Designing a minibinder against a DUF6922 domain-containing protein

The target is a DUF6922 domain-containing protein from the Microgenomates group.

Target sequence: MAKLPSFLKRYFWDVKFSNLDSKKRSTYIIERLLELGNINALHWVFKKYPQTTIKQIICQSPALSKKTANFWSLILDIPKNQIRCLQPDFQKIHKAIWPY

Starting binder sequence: KSLKKFYQKFLDLILIFRMENDPTDDETYEFIMIFKKAKKEDLSKSERKKAVIEFKKLYAKIFEEKKEDVSPDFVEMVDKRFDEVEEELEEEED

Predicted starting complex, target first:
Amino acid sequence: MAKLPSFLKRYFWDVKFSNLDSKKRSTYIIERLLELGNINALHWVFKKYPQTTIKQIICQSPALSKKTANFWSLILDIPKNQIRCLQPDFQKIHKAIWPY
Amino acid sequence: KSLKKFYQKFLDLILIFRMENDPTDDETYEFIMIFKKAKKEDLSKSERKKAVIEFKKLYAKIFEEKKEDVSPDFVEMVDKRFDEVEEELEEEED
Repeated sequence: MAKLPSFLKRYFWDVKFSNLDSKKRSTYIIERLLELGNINALHWVFKKYPQTTIKQIICQSPALSKKTANFWSLILDIPKNQIRCLQPDFQKIHKAIWPY
Repeated sequence: KSLKKFYQKFLDLILIFRMENDPTDDETYEFIMIFKKAKKEDLSKSERKKAVIEFKKLYAKIFEEKKEDVSPDFVEMVDKRFDEVEEELEEEED
């Protein structure tokens, strides 16, 4: 099991930290740390995962805030039109699934 | 290789500012554009120094506007980080 270093425990209050696998739960871990991580957590993320993986998650994540997605789009040179949660119709798509 | 350390320490300043000051999207954009200017591969050492100076000026302007909301410990940490950025840049020989 690919465990996370203990200094990251504070970011994962909603799960049993000892059960968290850095390979199997990479999307969840990357999303959480990109949103909330301090400088040391972010250094760990970019060292642990390929930048291409991180970019793909940013593009496809429904969970990142718009402010966080905008920040990382600029840092990592991701065209905003490739980022799902920054699209003008993102809210419309969710409402179309749940019209009532 | 020295540039890789310079870029990382410069990026760290942006990350710290984001975490501690919750900048507006416009402020964020301005900081990141200066960083990208400094990151260009064909820049001279002198041109990179100018980008660091530009970043420091923007930081000082915004800090003055937010002075009462910023802790003295944060100010000292940021000053230290700027010194580290400048030190990494001075160690660059190519």

Every structure and every effect on binding described here is a computational prediction, not a measurement.

What happens when the binder receives Arg18→Ala in its first helix and Pro23→Ala in the following loop? The pair is predicted to be harmful, so the starting design remains the parent, the design on which the next variant is built. Arg18 hydrogen-bonds to the target's Thr68 and Leu34 backbone and rests against its Phe71, whereas the short alanine keeps only the Phe71 contact. The binder also loses the backbone hydrogen bond from Pro23 and the salt bridge from Asp22, both to target Lys67. New contacts from binder Met19 and Glu20 apparently do not compensate.

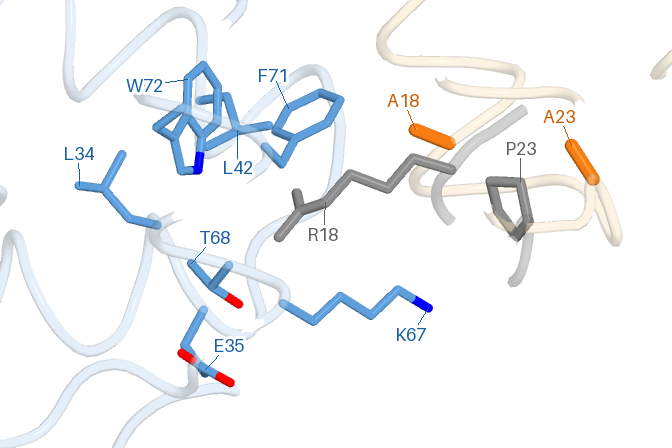
Arg18→Ala and Pro23→Ala near target Leu34, Lys67, Thr68 and Phe71, with old side chains in gray, new ones in orange and target residues in blue. Each close-up shows one of several predicted models, with close polar atoms joined by dashes; the description keeps to bonds found in a majority of the models.

How does the binder fare with Arg18→Lys, Tyr29→Glu and Arg81→Leu? Predicted affinity decreases, and the parent stays. Lysine preserves the charge and the contact with target Phe71, but not arginine's hydrogen bonds. In the second helix, glutamate only grazes target Leu74, which the tyrosine packed against, and in the fourth, leucine gives up a faint contact with target Ile39. Any of these losses could contribute.

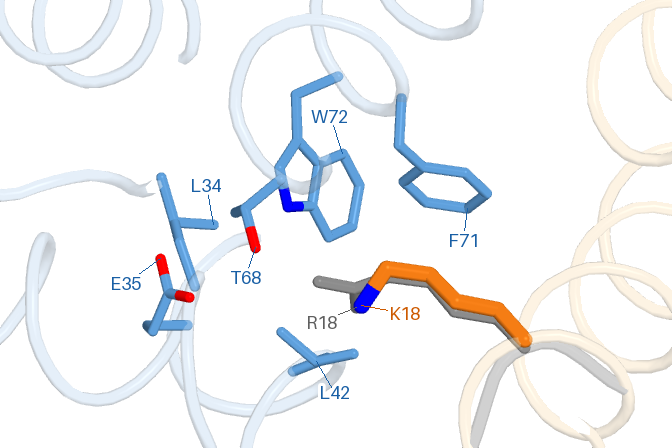
Arg18→Lys beside target Leu34, Thr68 and Phe71.

What do Pro23→Phe, Asp25→Ala and Lys36→Ser do together? They are expected to reduce affinity sharply and are dropped. In the parent, Pro23 bonds through its backbone to target Lys67, Asp25 brushes target Lys67 and Asn70, and Lys36 forms a salt bridge with target Asp77 and a hydrogen bond to the target's Leu74 backbone. Serine is uncharged and probably too short to do the same, but the variant cannot be placed reliably on the target, so its contacts are unknown.

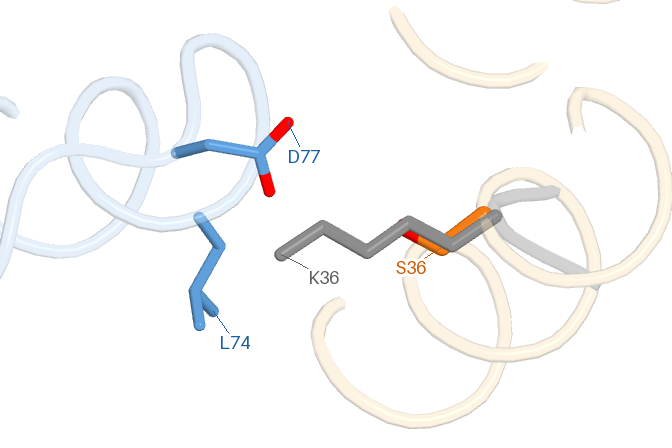
Lys36→Ser near target Leu74 and Asp77, with the variant laid onto the parent's pose.

Where do Leu15→Met and Asp22→Asn leave the design? It comes out behind in the prediction, and neither replacement is kept. Methionine, in the first helix, meets the same target residues as leucine: Leu42, Phe71 and Trp72. In the loop, asparagine turns the salt bridge with target Lys67 into a neutral hydrogen bond. The cost may lie in the lost charge pairing or in methionine's greater flexibility.

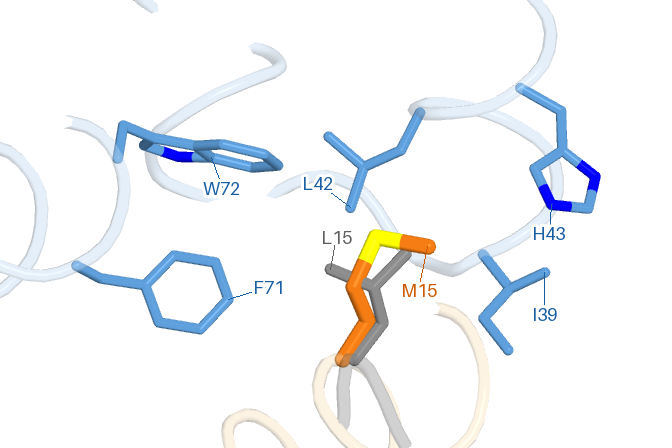
Leu15→Met among target Leu42, Phe71 and Trp72.

What follows from Pro23→Arg, Ile32→Leu and Lys36→Asn? The set is predicted to impair binding severely, leaving the parent in place. Ile32, in the second helix, normally lies against target Phe71, Leu74 and Ile75. Arginine brings a positive charge near target Lys67, and asparagine removes the charge that paired with target Asp77. Both could be unfavorable, although no dependable pose emerges to show it.

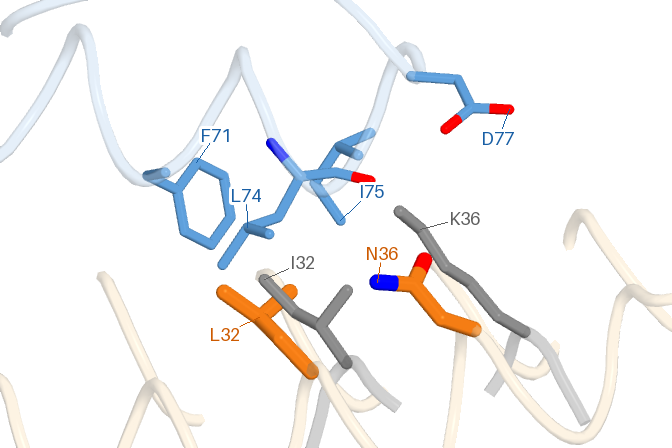
Ile32→Leu and Lys36→Asn near target Phe71, Leu74, Ile75 and Asp77.

How about Arg18→Phe with Arg81→Glu? This variant is predicted to be harmful and is set aside. The ring packs against target Lys67 and Phe71 but cannot make arginine's hydrogen bonds. At position 81, the charge reverses and the light touch on target Ile39 disappears. The result does not tell us which replacement is responsible.

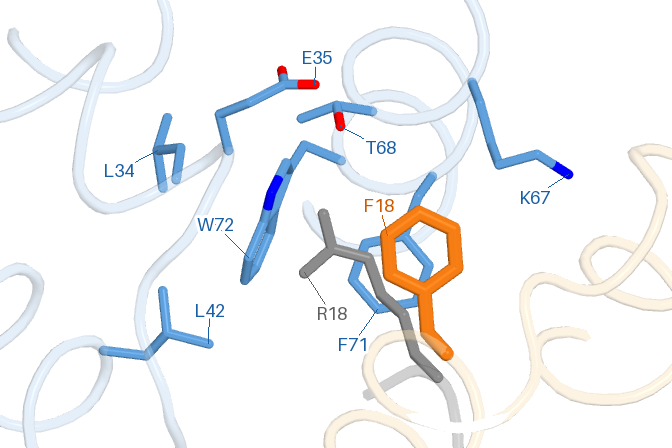
Arg18→Phe beside target Lys67, Thr68 and Phe71.

What is the effect of Asp12→Gln and Arg18→Leu, both in the first helix? Predicted affinity decreases steeply, so the parent is unchanged. Asp12 packs against target Ile39 and hydrogen-bonds to target His43, an arrangement that the longer, neutral glutamine might disturb. Leucine has no polar group to stand in for arginine's. These remain guesses, because the model finds no convincing way to dock the variant.

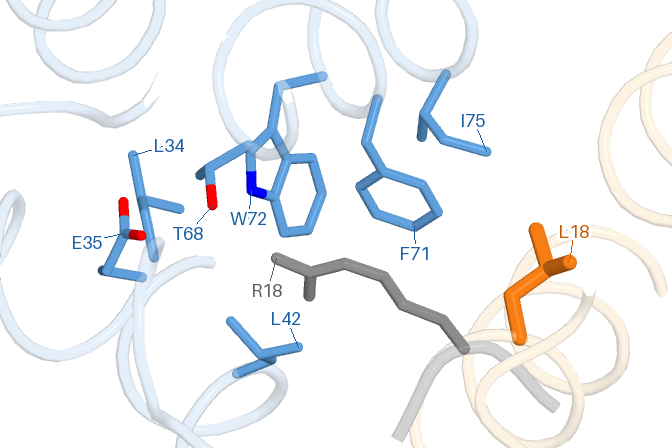
Arg18→Leu near target Leu34, Thr68 and Phe71.

What if Leu15→Ile accompanies Arg18→Phe? The combination is predicted to improve binding and becomes the parent. Isoleucine keeps target Phe71 and Trp72 but trades target Leu42 for Ile39, while binder Met19 takes up the contact with Leu42. Phe18 again lies against target Lys67 and Phe71. Closer nonpolar packing seems to outweigh the lost hydrogen bonds, so arginine is not essential here. Since Phe18 also appears in the losing variant with Glu81, its value may depend on the residues that accompany it.

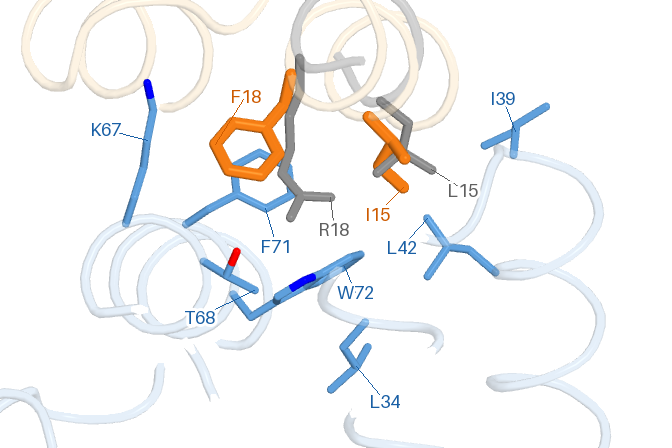
Leu15→Ile and Arg18→Phe among target Ile39, Leu42, Lys67, Phe71 and Trp72.

How does this parent respond to Leu11→Ile, Phe18→Met and Ile32→Thr? The variant comes out far behind in the prediction, with no trustworthy pose, and is discarded. Leu11, in the first helix, packs against target Ile75, Phe18 against target Lys67 and Phe71, and Ile32 against target Phe71, Leu74 and Ile75. Shifting a branch, removing a ring and adding a hydroxyl all at once plausibly spoils the fit to this largely nonpolar face.

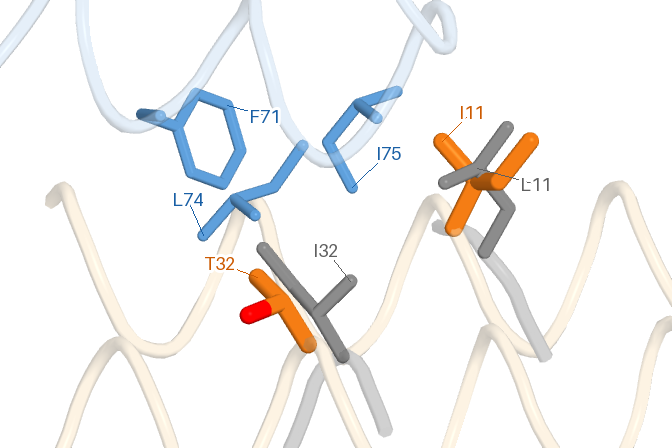
Leu11→Ile and Ile32→Thr near target Phe71, Leu74 and Ile75.

What does Ile14→Ala do on its own? It is expected to enhance affinity and is carried forward. Isoleucine packed against target Phe71 from the first helix, whereas alanine only skims target Phe71 and Ile75. Elsewhere, binder Met19 gains target Glu35 and Leu36, and binder Glu20 gains target Asn38. Meanwhile binder Thr28 and Ile32 leave target Phe71, and Ile32 loosens from target Leu74. The smaller side chain may let the binder settle into a better position overall.

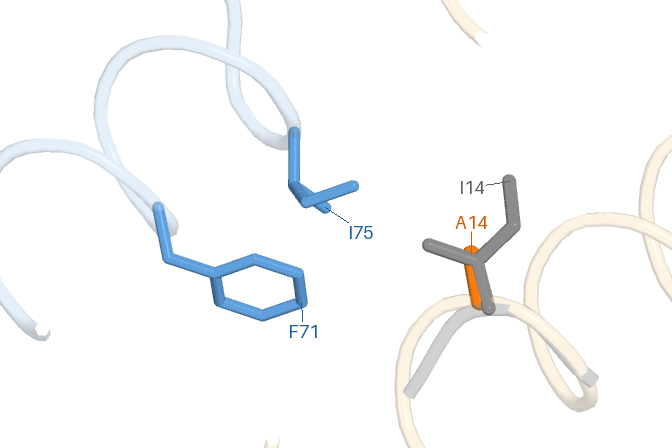
Ile14→Ala beside target Phe71 and Ile75.

What comes of Phe35→Tyr in the second helix? The added hydroxyl is predicted to be harmful, so phenylalanine stays. Phe35 packs against target Leu74 and Ile75, but tyrosine holds no lasting contact, perhaps because its polar tip suits that greasy patch poorly. Binder Ile32 returns to the patch, while Met19 loses target Glu35 and Glu20 loses its hold on target Asn38 and the Ile39 backbone.

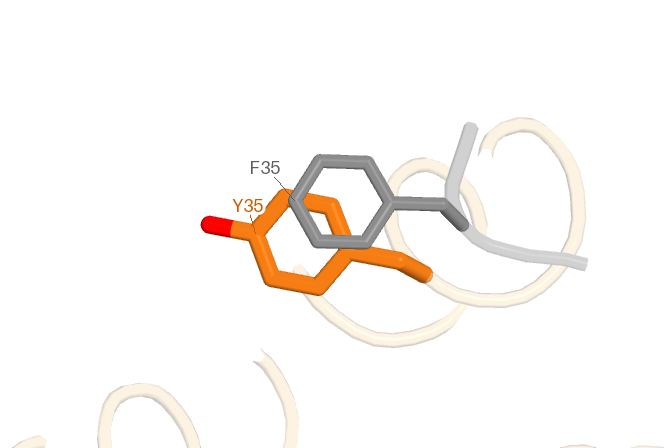
Phe35→Tyr, with the parent laid onto the variant's pose and no target residue close enough to draw.

Does Gln8→Glu in the first helix matter? It is predicted to be harmless but brings no clear gain, and the parent is retained. Gln8 hydrogen-bonded to target His43 in the starting design, but it has no stable target contact in the current parent. Glutamate has none either, which probably explains why the charge makes little difference.

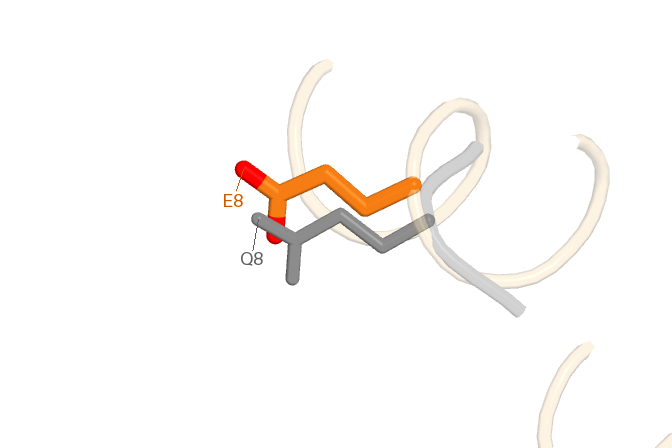
Gln8→Glu, with no target residue close enough to draw.

How do Ile15→Tyr and the loop replacement Thr24→Asp turn out? Predicted affinity decreases greatly, and both are rejected. Tyrosine still meets target Phe71 and Trp72, but it exchanges target Ile39 for Leu42, which binder Met19 no longer reaches. Binder Ile32 picks up target Leu74. A bulky, polar-tipped ring may crowd the site that isoleucine fills. Position 24 has no steady target contact in either form, although an effect on the loop cannot be excluded.

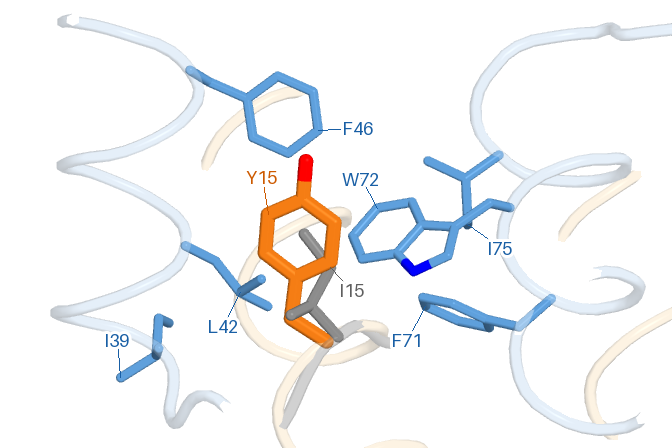
Ile15→Tyr among target Ile39, Leu42, Phe71 and Trp72.

What about Met33→Lys in the second helix, with Val78→Ile and Leu89→Ala in the fourth? The variant comes out ahead in the prediction and takes over as parent. None of these positions keeps up a contact with the target before or after, so the contacts do not explain the gain. An effect on the binder's own fold is possible.

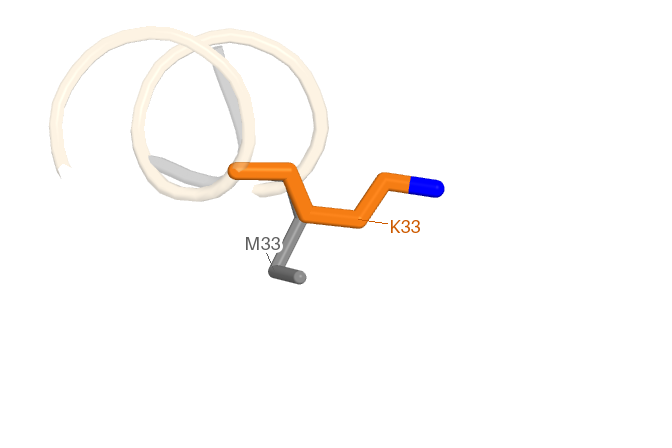
Met33→Lys, with no target residue near enough to show.

Does reversing a charge with Glu76→Lys change anything? Predicted affinity stays about the same, and the replacement is not adopted. Neither side chain engages the target from this spot in the fourth helix, consistent with the neutral result.

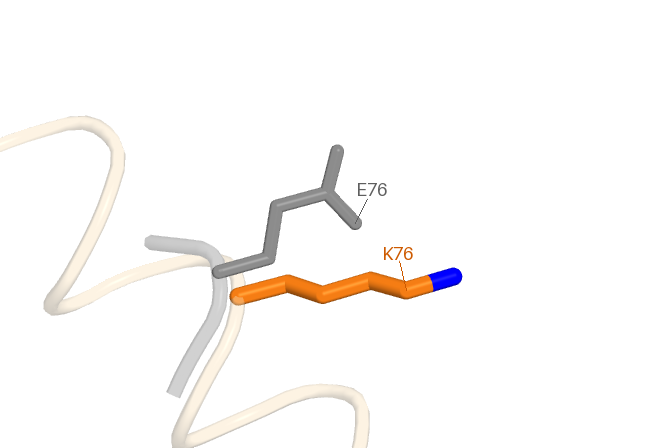
Glu76→Lys, with no target residue within drawing range.

What results from Ile32→Val, Asp73→Glu and Val75→Gln? The set is expected to reduce affinity substantially, so the parent stands. Valine actually packs against target Leu74, which isoleucine now only brushes, but binder Phe31 loses target Phe71. Binder positions 73 and 75, in the fourth helix, make no steady target contact. The lost contact between rings or a disturbed fold could be responsible.

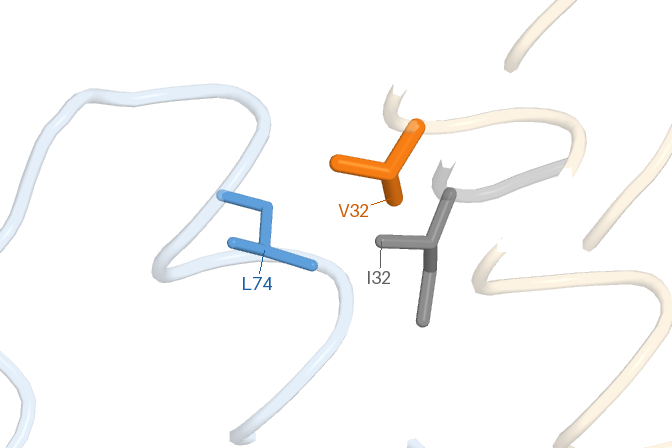
Ile32→Val beside target Leu74.

What does Glu20→Ile do at the end of the first helix? It is predicted to impair binding drastically and is not kept. Glu20 lies against target Asn38 and hydrogen-bonds to the target's Ile39 backbone. Isoleucine's side chain cannot form such a bond, and the variant has no reliable pose. As this is the only replacement, it suggests that Glu20 is an important polar anchor.

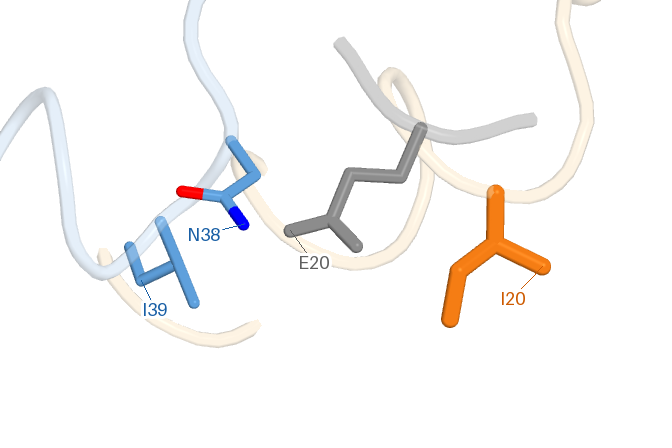
Glu20→Ile near target Asn38 and Ile39, with the variant laid onto the parent's pose.

The best design overall carries Ile14→Ala, Leu15→Ile, Arg18→Phe, Met33→Lys, Val78→Ile and Leu89→Ala. It comes out far ahead of the starting design in the prediction, with a confidently modelled interface.

Final binder sequence: KSLKKFYQKFLDLAIIFFMENDPTDDETYEFIKIFKKAKKEDLSKSERKKAVIEFKKLYAKIFEEKKEDVSPDFVEMIDKRFDEVEEEAEEEED

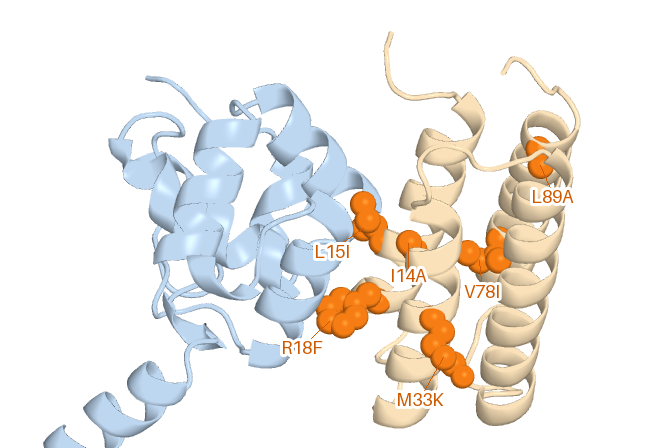
The final complex, with the target in pale blue, the binder in pale orange and side chains that differ from the start as orange spheres.

For this target, the predictions favor a nonpolar core supplied by the binder's first two helices. Ile15 meets target Ile39, Phe71 and Trp72, with Ile16 also on target Ile39. Phe18 covers target Lys67, Thr68 and Phe71, and Met19 reaches target Glu35, Leu36 and Leu42. Binder Leu11, Phe31 and Phe35 cover the patch formed by target Phe71, Leu74 and Ile75, with binder Lys36 also against Leu74. A small side chain is preferred at binder position 14.

Around that core, the predictions favor polar anchors: binder Glu20 to the target's Ile39 backbone, Asp12 to target His43, the Pro23 backbone to target Lys67, and Lys39 to target Asp77 and the Leu74 backbone. The clearest replacements to avoid, each tested alone, are isoleucine at binder position 20 and tyrosine at 35. Tyrosine at 15 and changes to Pro23, Ile32 or Lys36 also call for caution, although they fare poorly only in combinations where the cause cannot be isolated.